# Fitting a minibinder to a glycosidase-like domain

A site that mixes greasy and polar groups poses a double problem. A binder has to cover the nonpolar side chains, yet any polar group it buries needs a partner to replace the water it loses. The site considered here combined a tryptophan, leucines, valines and prolines with glutamines, charged residues and exposed loop backbone. It belonged to a mannosyl-glycoprotein endo-beta-N-acetylglucosamidase-like domain-containing protein from Chloroflexota, and the sequence shown may be only one domain of that protein.

Target sequence: MIIIFGLIIAWWLTTTTTAAFPFAQSYSVLGKPTISADFINRVLAHYHSPAAGKGQALYDDGVKYGIDPVYALAFFMHESSFGTTGVATATHSLGNIRYSEGYQNYEGYRKYGTWEEGFKDWYWLISDQYVRQWGLTTVDQIIPVYAPSSDNNDVVAYIQAVKNAVDTWRGGTVEIS

Starting binder, 78 residues: DELRKLLNGDLTPEEKLFAQSAIRIAEKHGNLEAAVEFIKRVLSGDEKSLREHFEDFLAPIKKKKKDDGDDDEFDFIK

A model of the two together, with the target as the first chain:
């Protein structure tokens, strides 16, 4: 009984003691697609992604895993500029997922045979590990763990970039300003 | 209360966000003590990175990989 009340109080205090920003739309990654496969292809083409043309696969995995593909797109843009930077062209991973047992290892990252395999594994990681097992659903909750500064990330900038990309693409604009 | 005091300690903005996610994970798995230990270790300023502290935090918390039948307890940050 007391433990239950302590959890509720801690939740409320955490929510109310952070900076007083307006009612937070949570930027939860869960949900039905808010962008189309065709729109995803336009974004990938605009940014010259080597995964251009794979928008339907990216969309379909979002539906399958219950993750809005606009978030996959936003993570992939920030992580690898849609595969135009870093190790992504060698790994076929737009999300730069760290190596773990059972994968090919390329410089500490998971390596896939195709872009589609990389998409599926990213959705699996988010939907199963972050959402189902850990209960982390919003970009504010996921990104600190996904891309900590100890891995040379700027966590606050990452969160803001993802939110900006999501808002921009949901508004129908391809180019992030 | 103890978590509240620790969150108001000398944490950077990133460390505070990470700690809040660790608390959420610990709550879901019924082990808030693991989150307390994580935050204390981060505040101690020792040599371990935030990633290494998080890995130590996850040891008592099981995770499930997508691999068929694989039951490794590795918790990874992307």

All structures and effects described here came from computation, and none from experiment.

In the starting model, the binder's second helix lay along the target's Gln133 to Leu136 stretch and reached Pro144, Val145 and Ser149. Its fourth helix and C-terminal tail added further contacts. In each round, a script made several mutations in the running best, which at first was the starting binder.

## Round 1

The binder with Arg24 to His, Phe54 to Tyr and Lys62 to Tyr was predicted to be a far weaker hit than the running best. It could not be placed reliably on the target. Arg24 had hydrogen-bonded to the backbone of the target's Gly135, and Phe54 had rested on the target's Trp134 and Val145, while Lys62 had no lasting contact. Disturbing either of the first two might have been responsible.

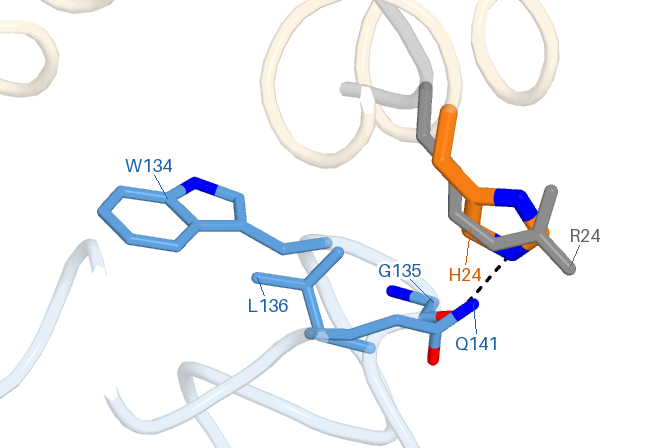
Arg24 to His is shown near the target's Trp134, Gly135, Leu136 and Gln141, with the old side chain gray, the new one orange and target residues blue. These views use one predicted model apiece and draw its polar contacts as dashes; the text goes by what most predictions agree on, which may be fewer bonds.

## Round 2

With Arg4 to Glu, Ser49 to Glu, Phe54 to Met and Asp75 to Glu, predicted affinity diminished sharply versus the running best. Again no dependable pose emerged. Arg4 and Ser49 had contributed little contact, whereas Phe54 and Asp75 had both touched the target's Trp134. Losing the phenyl ring or adding negative charge were plausible causes.

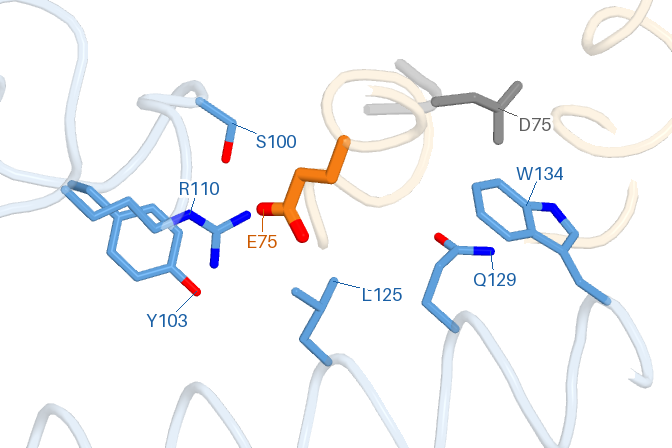
Asp75 to Glu is laid onto the earlier pose, near the target's Arg110, Gln129 and Trp134.

## Round 3

Arg24 to Gln, Glu27 to Ile and Phe76 to Tyr were evaluated together, and the predicted effect on binding was strongly unfavorable. Gln24 kept the hydrogen bond to the target's Gly135 but no longer packed against that glycine or Gln141. Ile27 made no stable contact, and Tyr76 met the target's Gln129. The binder shifted, drawing Phe54 off the target's Trp134. Keeping the Gly135 bond was apparently not enough.

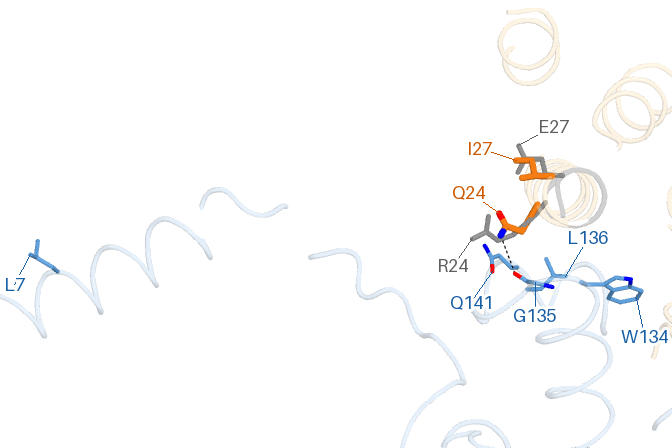
Arg24 to Gln and Glu27 to Ile are shown with the target's Trp134, Gly135, Leu136 and Gln141.

## Round 4

The variant with Lys28 to Thr, Ser49 to Tyr, Lys64 to Asp and Asp75 to Tyr seemed, in the model, to bind much less strongly than the running best. Its position was uncertain. Lys28 had lain across the target's Gln133, Trp134 and Gly135. Lysine's methylene chain can cover such a surface while its charge stays in water, and threonine may have been too short, though the other mutations could also have contributed.

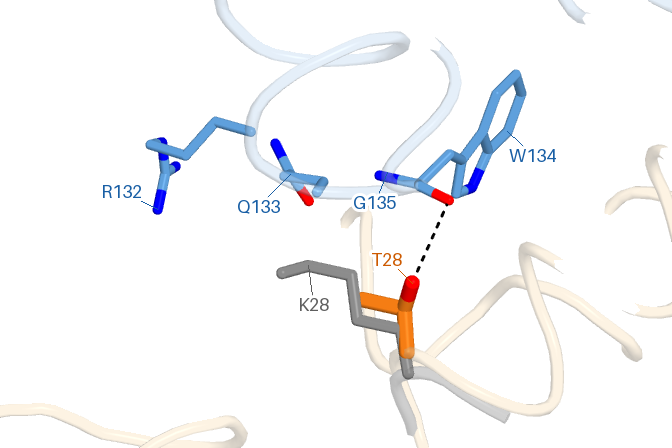
Lys28 to Thr is shown beside the target's Gln133, Trp134 and Gly135.

## Round 5

Pro13 to Glu, Phe18 to Met and Lys78 to Asn were computed against the running best, and the outcome was positive for binding. Glu13 packed on the target's Val156, where proline had made no stable contact. Met18 kept the target's Pro144 but let go of Val145. Asn78 hydrogen-bonded to the target's Glu79, replacing lysine's salt bridge and wider packing, and the binder's Phe54 left the target's Trp134.

With so much contact lost, the gain was hard to explain, although the new reach to Val156 may have helped. All three mutations were carried forward.

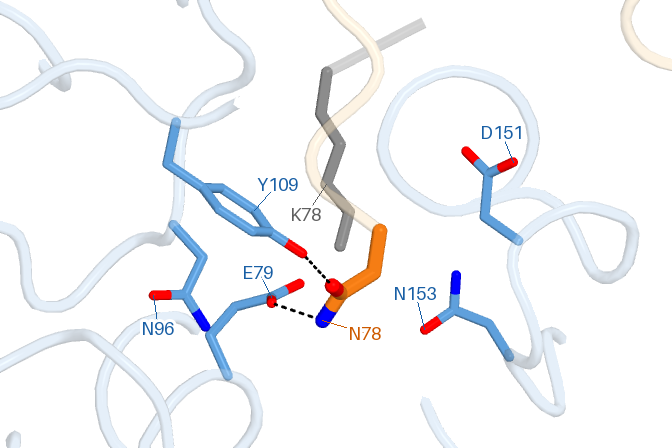
Lys78 to Asn is shown near the target's Glu79, Asn96 and Tyr109, with the old binder laid onto the new pose.

## Round 6

In simulations of the complex, the variant with Leu17 to Arg, Phe74 to Ile and Asn78 to Gln bound far less favorably than the running best. Some new contacts looked attractive: Arg17 formed a salt bridge with the target's Asp140, and Gln78 added contacts with the target's Tyr146 and Arg98. However, Ile74 lost phenylalanine's packing on the target's Trp134, and Glu13 left the target's Val156. Those losses, or the cost of placing a charge against the target's Pro144 and Ile159, may have outweighed the additions.

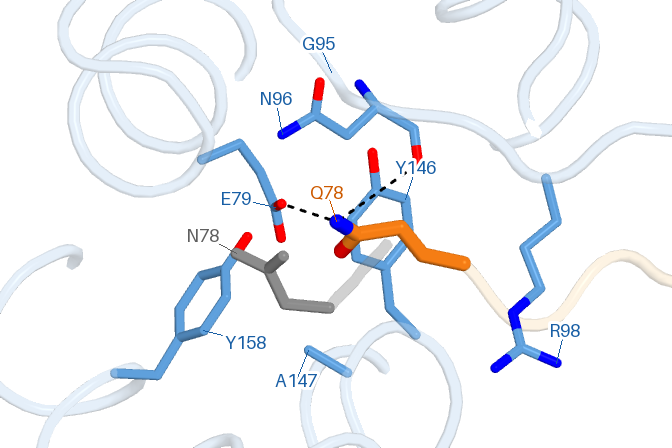
Asn78 to Gln is shown near the target's Glu79, Arg98 and Tyr146, with the old binder laid onto the new pose.

## Round 7

The binder with Ser49 to Thr, Asp75 to Glu and Phe76 to Tyr was predicted to be a comparable hit to the running best. Thr49 packed on the target's Ser150, which serine had only grazed. Positions 75 and 76 went from glancing contact to none that persisted. Such peripheral changes fitted the flat result, and they were not kept.

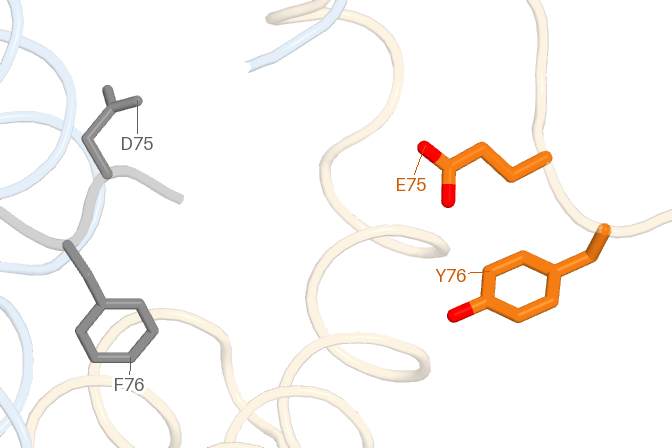
Phe76 to Tyr and Asp75 to Glu are shown with the old binder laid onto the new pose and no target residue near enough to draw.

## Round 8

With Glu14 to Asn, Lys28 to Glu, Arg51 to Gln and Phe76 to Ser, predicted affinity fell far below that of the running best. No credible pose was found. Glu14 had hydrogen-bonded to both the backbone and side chain of the target's Ser149, and Lys28 had covered the target's Gln133 and Trp134. Arg51 and Phe76 had only brushed the surface, so the first two mutations were the likelier causes.

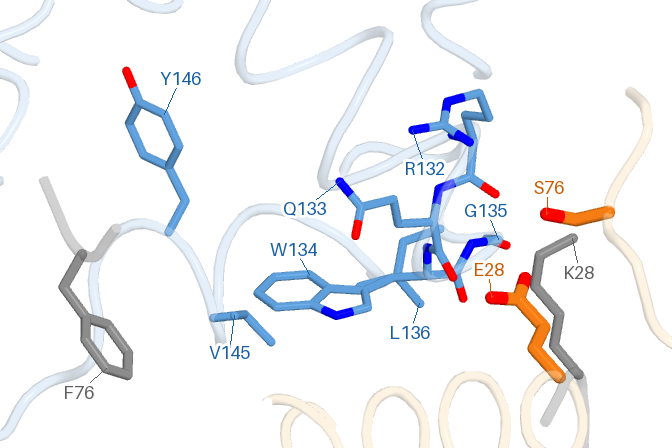
Phe76 to Ser and Lys28 to Glu are laid onto the earlier pose, near the target's Gln133, Trp134, Val145 and Tyr146.

## Round 9

Ala59 to Lys, Asp75 to Glu, Phe76 to Tyr and Ile77 to Val were assessed together, and the computed call on binding was favorable. The pose shifted and the tail engaged. Tyr76 packed on the target's Val145 and hydrogen-bonded to its backbone, Val77 met the target's Leu125, and Asn78 bonded to the target's Tyr146. Met18 also reached the target's Pro148, and Arg51 its Arg98. Glu75 stayed marginal, and Lys59 made no lasting contact.

Tyrosine offers both a ring and a hydroxyl, which suits a nonpolar patch edged by backbone. Yet the same mutations at 75 and 76 had brought no gain in round 7, so any benefit probably depended on their companions. All four were carried forward.

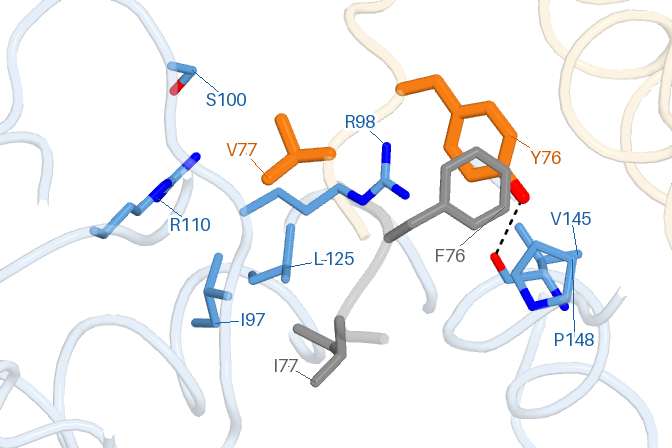
Ile77 to Val and Phe76 to Tyr are shown near the target's Arg98, Leu125 and Val145, with the old binder laid onto the new pose.

## Round 10

The variant with Ser21 to Ala, Arg24 to Gln and Asn78 to Asp appeared, by prediction, to bind much less strongly than the running best. Ala21 lacked the hydroxyl for serine's bond to the backbone of the target's Gln141, while Gln24 kept arginine's contacts. Asn78 had bonded to the target's Asn96, Arg98, Tyr130 and Tyr146. In a shifted pose, Asp78 traded that network for a salt bridge with Arg98 and packing on the target's Tyr109. An amide can donate hydrogen bonds and a carboxylate cannot, which may explain the exchange.

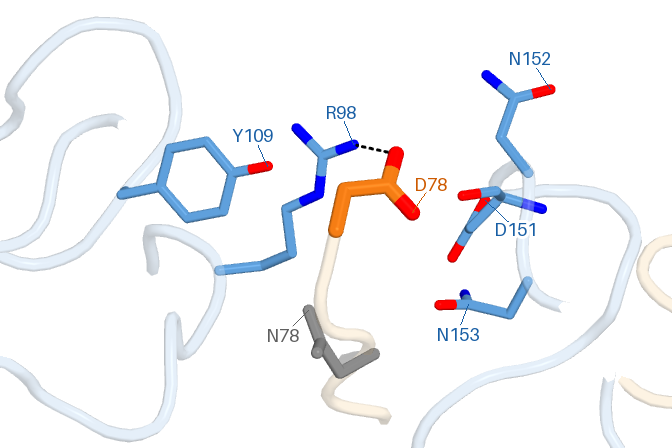
Asn78 to Asp is shown near the target's Arg98 and Tyr109, with the old binder laid onto the new pose.

## Round 11

For Glu13 to Arg, Arg51 to Asp and Phe74 to Met, the computed outcome against the running best was strongly negative for binding. Arg13 still touched the target's Val156. Asp51 removed a like-charge approach to the target's Arg98 and bonded to the backbone of its Ser150, but gave up packing on Arg98 and Pro148. Met74 lost the target's Gln133 and Trp134, and as the binder moved, Tyr76 left the target's Val145. As in round 6, replacing the ring at 74 may have loosened the tail.

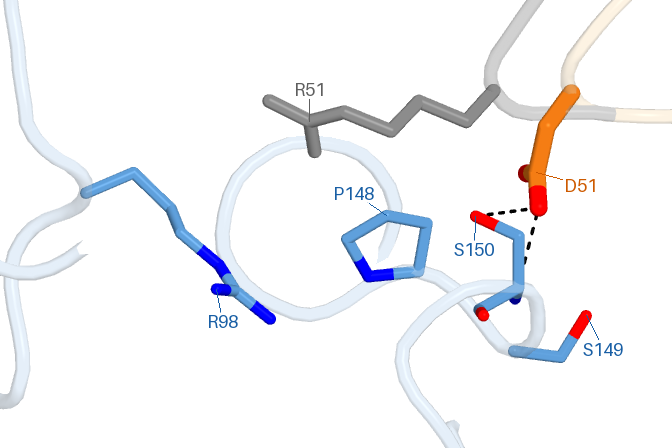
Arg51 to Asp is shown with the target's Arg98, Pro148, Ser149 and Ser150.

## Round 12

When modelled with the target, the variant with Glu13 to Gln, Ile25 to Ser and His29 to Phe bound far less favorably than the running best. Its placement was unreliable. Ile25 had packed against the target's Trp134 and Leu136, a greasy surface that serine would cover poorly. Phenylalanine also could not reproduce histidine's hydrogen bond to the backbone of the target's Gln133.

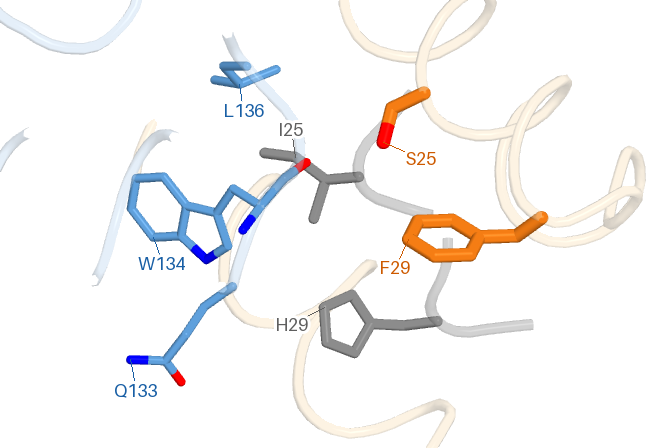
Ile25 to Ser and His29 to Phe are laid onto the earlier pose, beside the target's Gln133, Trp134 and Leu136.

## Round 13

The binder with Arg24 to Lys, Glu75 to Leu and Tyr76 to Glu was predicted to be a weaker hit than the running best. Lys24 packed along the target's Gly135, Leu136 and Gln141 but lost the backbone hydrogen bond. Neither Leu75 nor Glu76 held the target. The pose shifted, with Phe74 leaving the target's Trp134 and Asn78 leaving its Ile97. A new salt bridge from Arg51 to the target's Asp151 apparently did not compensate.

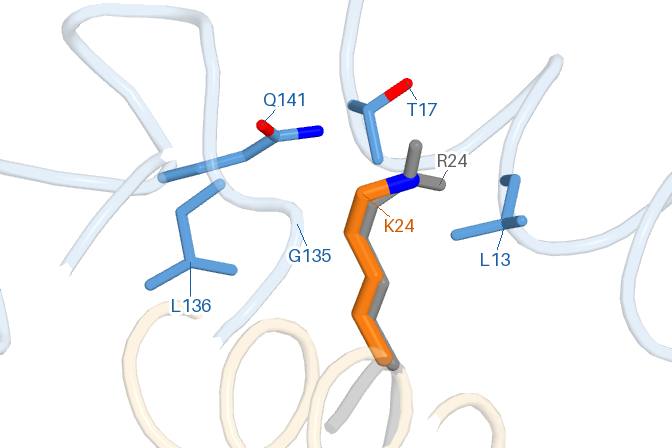
Arg24 to Lys is shown near the target's Gly135, Leu136 and Gln141, with the old binder laid onto the new pose.

## Round 14

With Glu14 to Leu, Ile25 to Phe and Lys63 to His, predicted affinity was greatly diminished versus the running best. The model settled on no trustworthy pose. Leucine's side chain could not hydrogen-bond to the target's Ser149, and phenylalanine may have fitted poorly against the target's Trp134 and Leu136. Lys63 had only skimmed the target's Gln133.

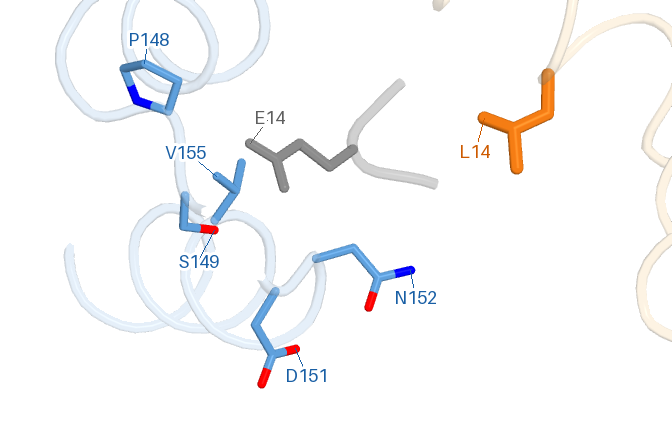
Glu14 to Leu is laid onto the earlier pose, near the target's Pro148, Ser149 and Val155.

## Round 15

Glu14 to Tyr, Arg24 to Tyr and Ile25 to Met were evaluated as a set, and the predicted verdict on binding was strongly unfavorable. The binding arrangement was again unresolved. All three positions had held the target, through its Ser149, Gly135, Trp134 and Leu136, so the loss could not be assigned to any one mutation.

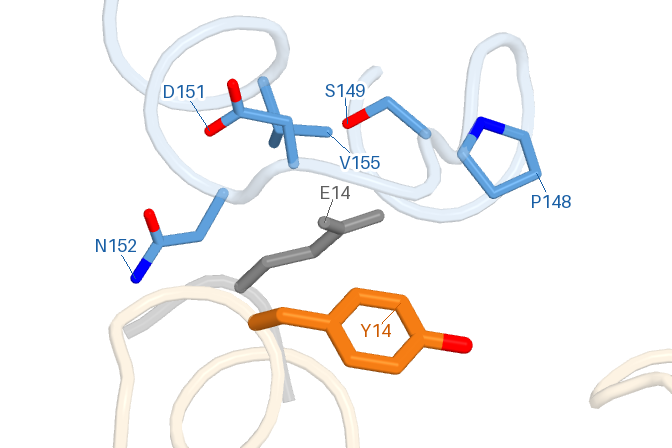
Glu14 to Tyr is laid onto the earlier pose, near the target's Ser149, Asp151 and Val155.

## Round 16

The variant with Lys28 to Phe, Lys63 to Gln and Asn78 to Asp was expected to bind much less strongly than the running best. Phe28 still covered the target's Gln133 and Trp134 and added Gly135, while Gln63 lost only a faint contact. Asp78, however, detached, and in the shifted pose Tyr76 lost its bond to the target's Val145. Together with round 10, this suggested that the terminal amide helped secure the tail.

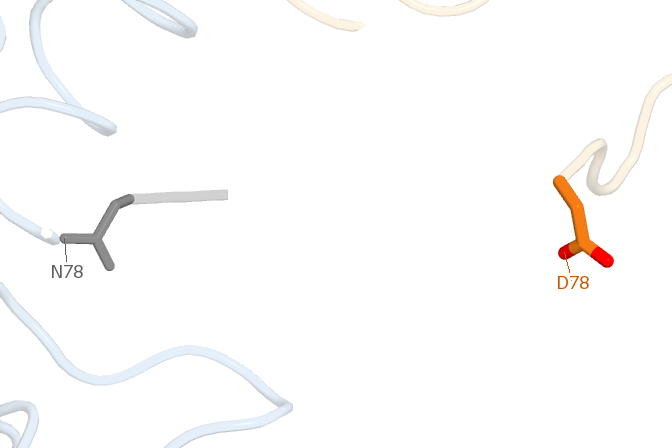
Asn78 to Asp is shown with the old binder laid onto the new pose and no target residue within drawing distance.

## Round 17

Glu14 to Asp, Ser49 to Thr and Asp67 to Glu were computed against the running best, with an outcome positive for binding. Asp14 gave up the bond to the backbone of the target's Ser149, but kept the side-chain bond and the packing on Ser149 and Val155. Thr49 grazed the target's Ser150, and Glu67 made no stable contact.

Elsewhere, Met18 gained the target's Val145, Arg24 its Gln141 and Arg51 a bond to its Ser150, although Asn78 lost its bond to the target's Tyr146. The shorter acid may have let the helix sit closer, but no variant isolated that effect. All three mutations were carried forward.

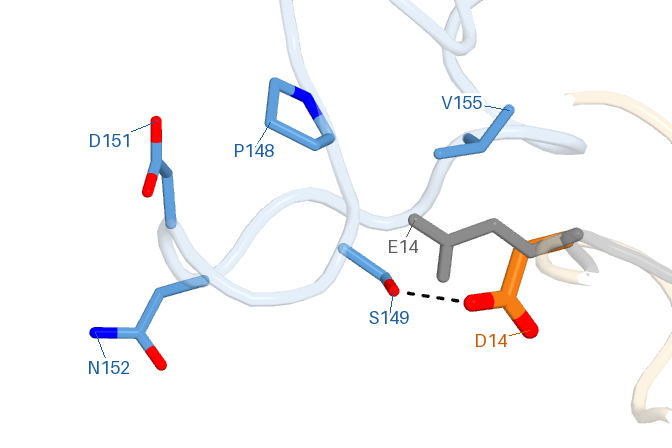
Glu14 to Asp is shown with the target's Pro148, Ser149 and Val155.

## Round 18

In the simulated complex, the variant with Glu13 to Asp, Ile25 to Leu, Asp72 to Asn and Asn78 to Asp bound far less favorably than the running best. It had no well-defined pose. The chemically modest changes each altered a contact residue: Glu13 on the target's Val156, Ile25 on its Trp134 and Leu136, Asp72 in a salt bridge with its Arg132, and Asn78 against its Asn96 to Arg98 loop. Any of them could have mattered.

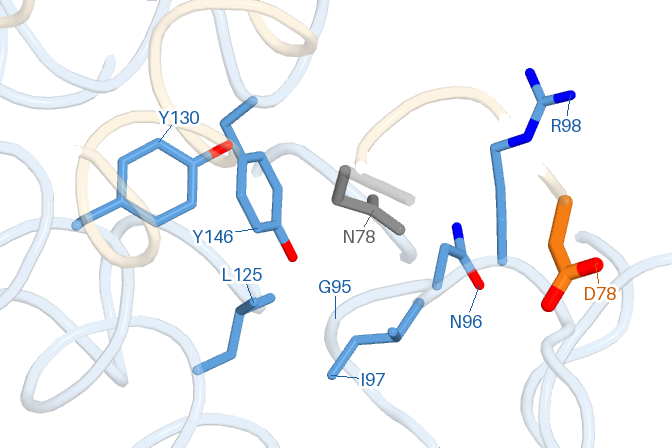
Asn78 to Asp is laid onto the earlier pose, among the target's Asn96, Ile97, Arg98, Tyr130 and Tyr146.

## What this target wants from a binder

The best design overall came from round 17 and included the mutations of rounds 5 and 9. Its predicted binding was far better than that of the starting binder, and its interface was modelled with confidence.

Final binder: DELRKLLNGDLTEDEKLMAQSAIRIAEKHGNLEAAVEFIKRVLSGDEKTLREHFEDFLKPIKKKKKEDGDDDEFEYVN

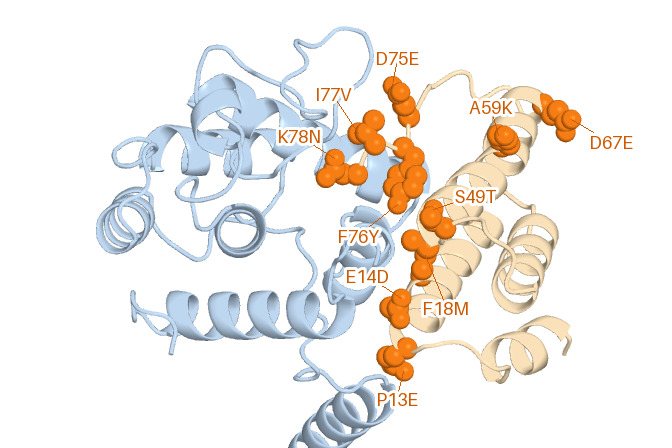
The whole final complex is shown with the target pale blue, the binder pale orange and side chains that differ from the start as orange spheres.

Because mutations always came in groups, preferences at single positions remained inferences. On the binder's second helix, the predictions favored a carboxylate at 14 for the target's Ser149, with aspartate in the best design and Glu13 beside it on the target's Val156. Nonpolar Leu17 and Met18 covered the surface around the target's Pro144. Ile25 suited the target's Trp134 and Leu136, and every variant replacing it lacked a reliable pose. Around it, Ser21, Arg24 and His29 bonded to the target's backbone at Gln141, Gly135 and Gln133, while the long chain of Lys28 lay across the target's Trp134.

On the fourth helix, the predictions favored keeping Phe54 and Leu58 against the target's Val145 and Trp134, and Arg51 paired with the target's Asp151 despite nearby Arg98. In the tail, they favored aromatic rings at 74 and 76 against the target's Trp134 and Val145, and asparagine at 78 for the backbone of the target's Asn96 and Arg98.

The predictions disfavored variants that replaced Ile25 or Arg24, removed the acid at 14, stripped the tail of either ring or put aspartate at 78. New salt bridges did not rescue designs that had lost packing and backbone hydrogen bonds.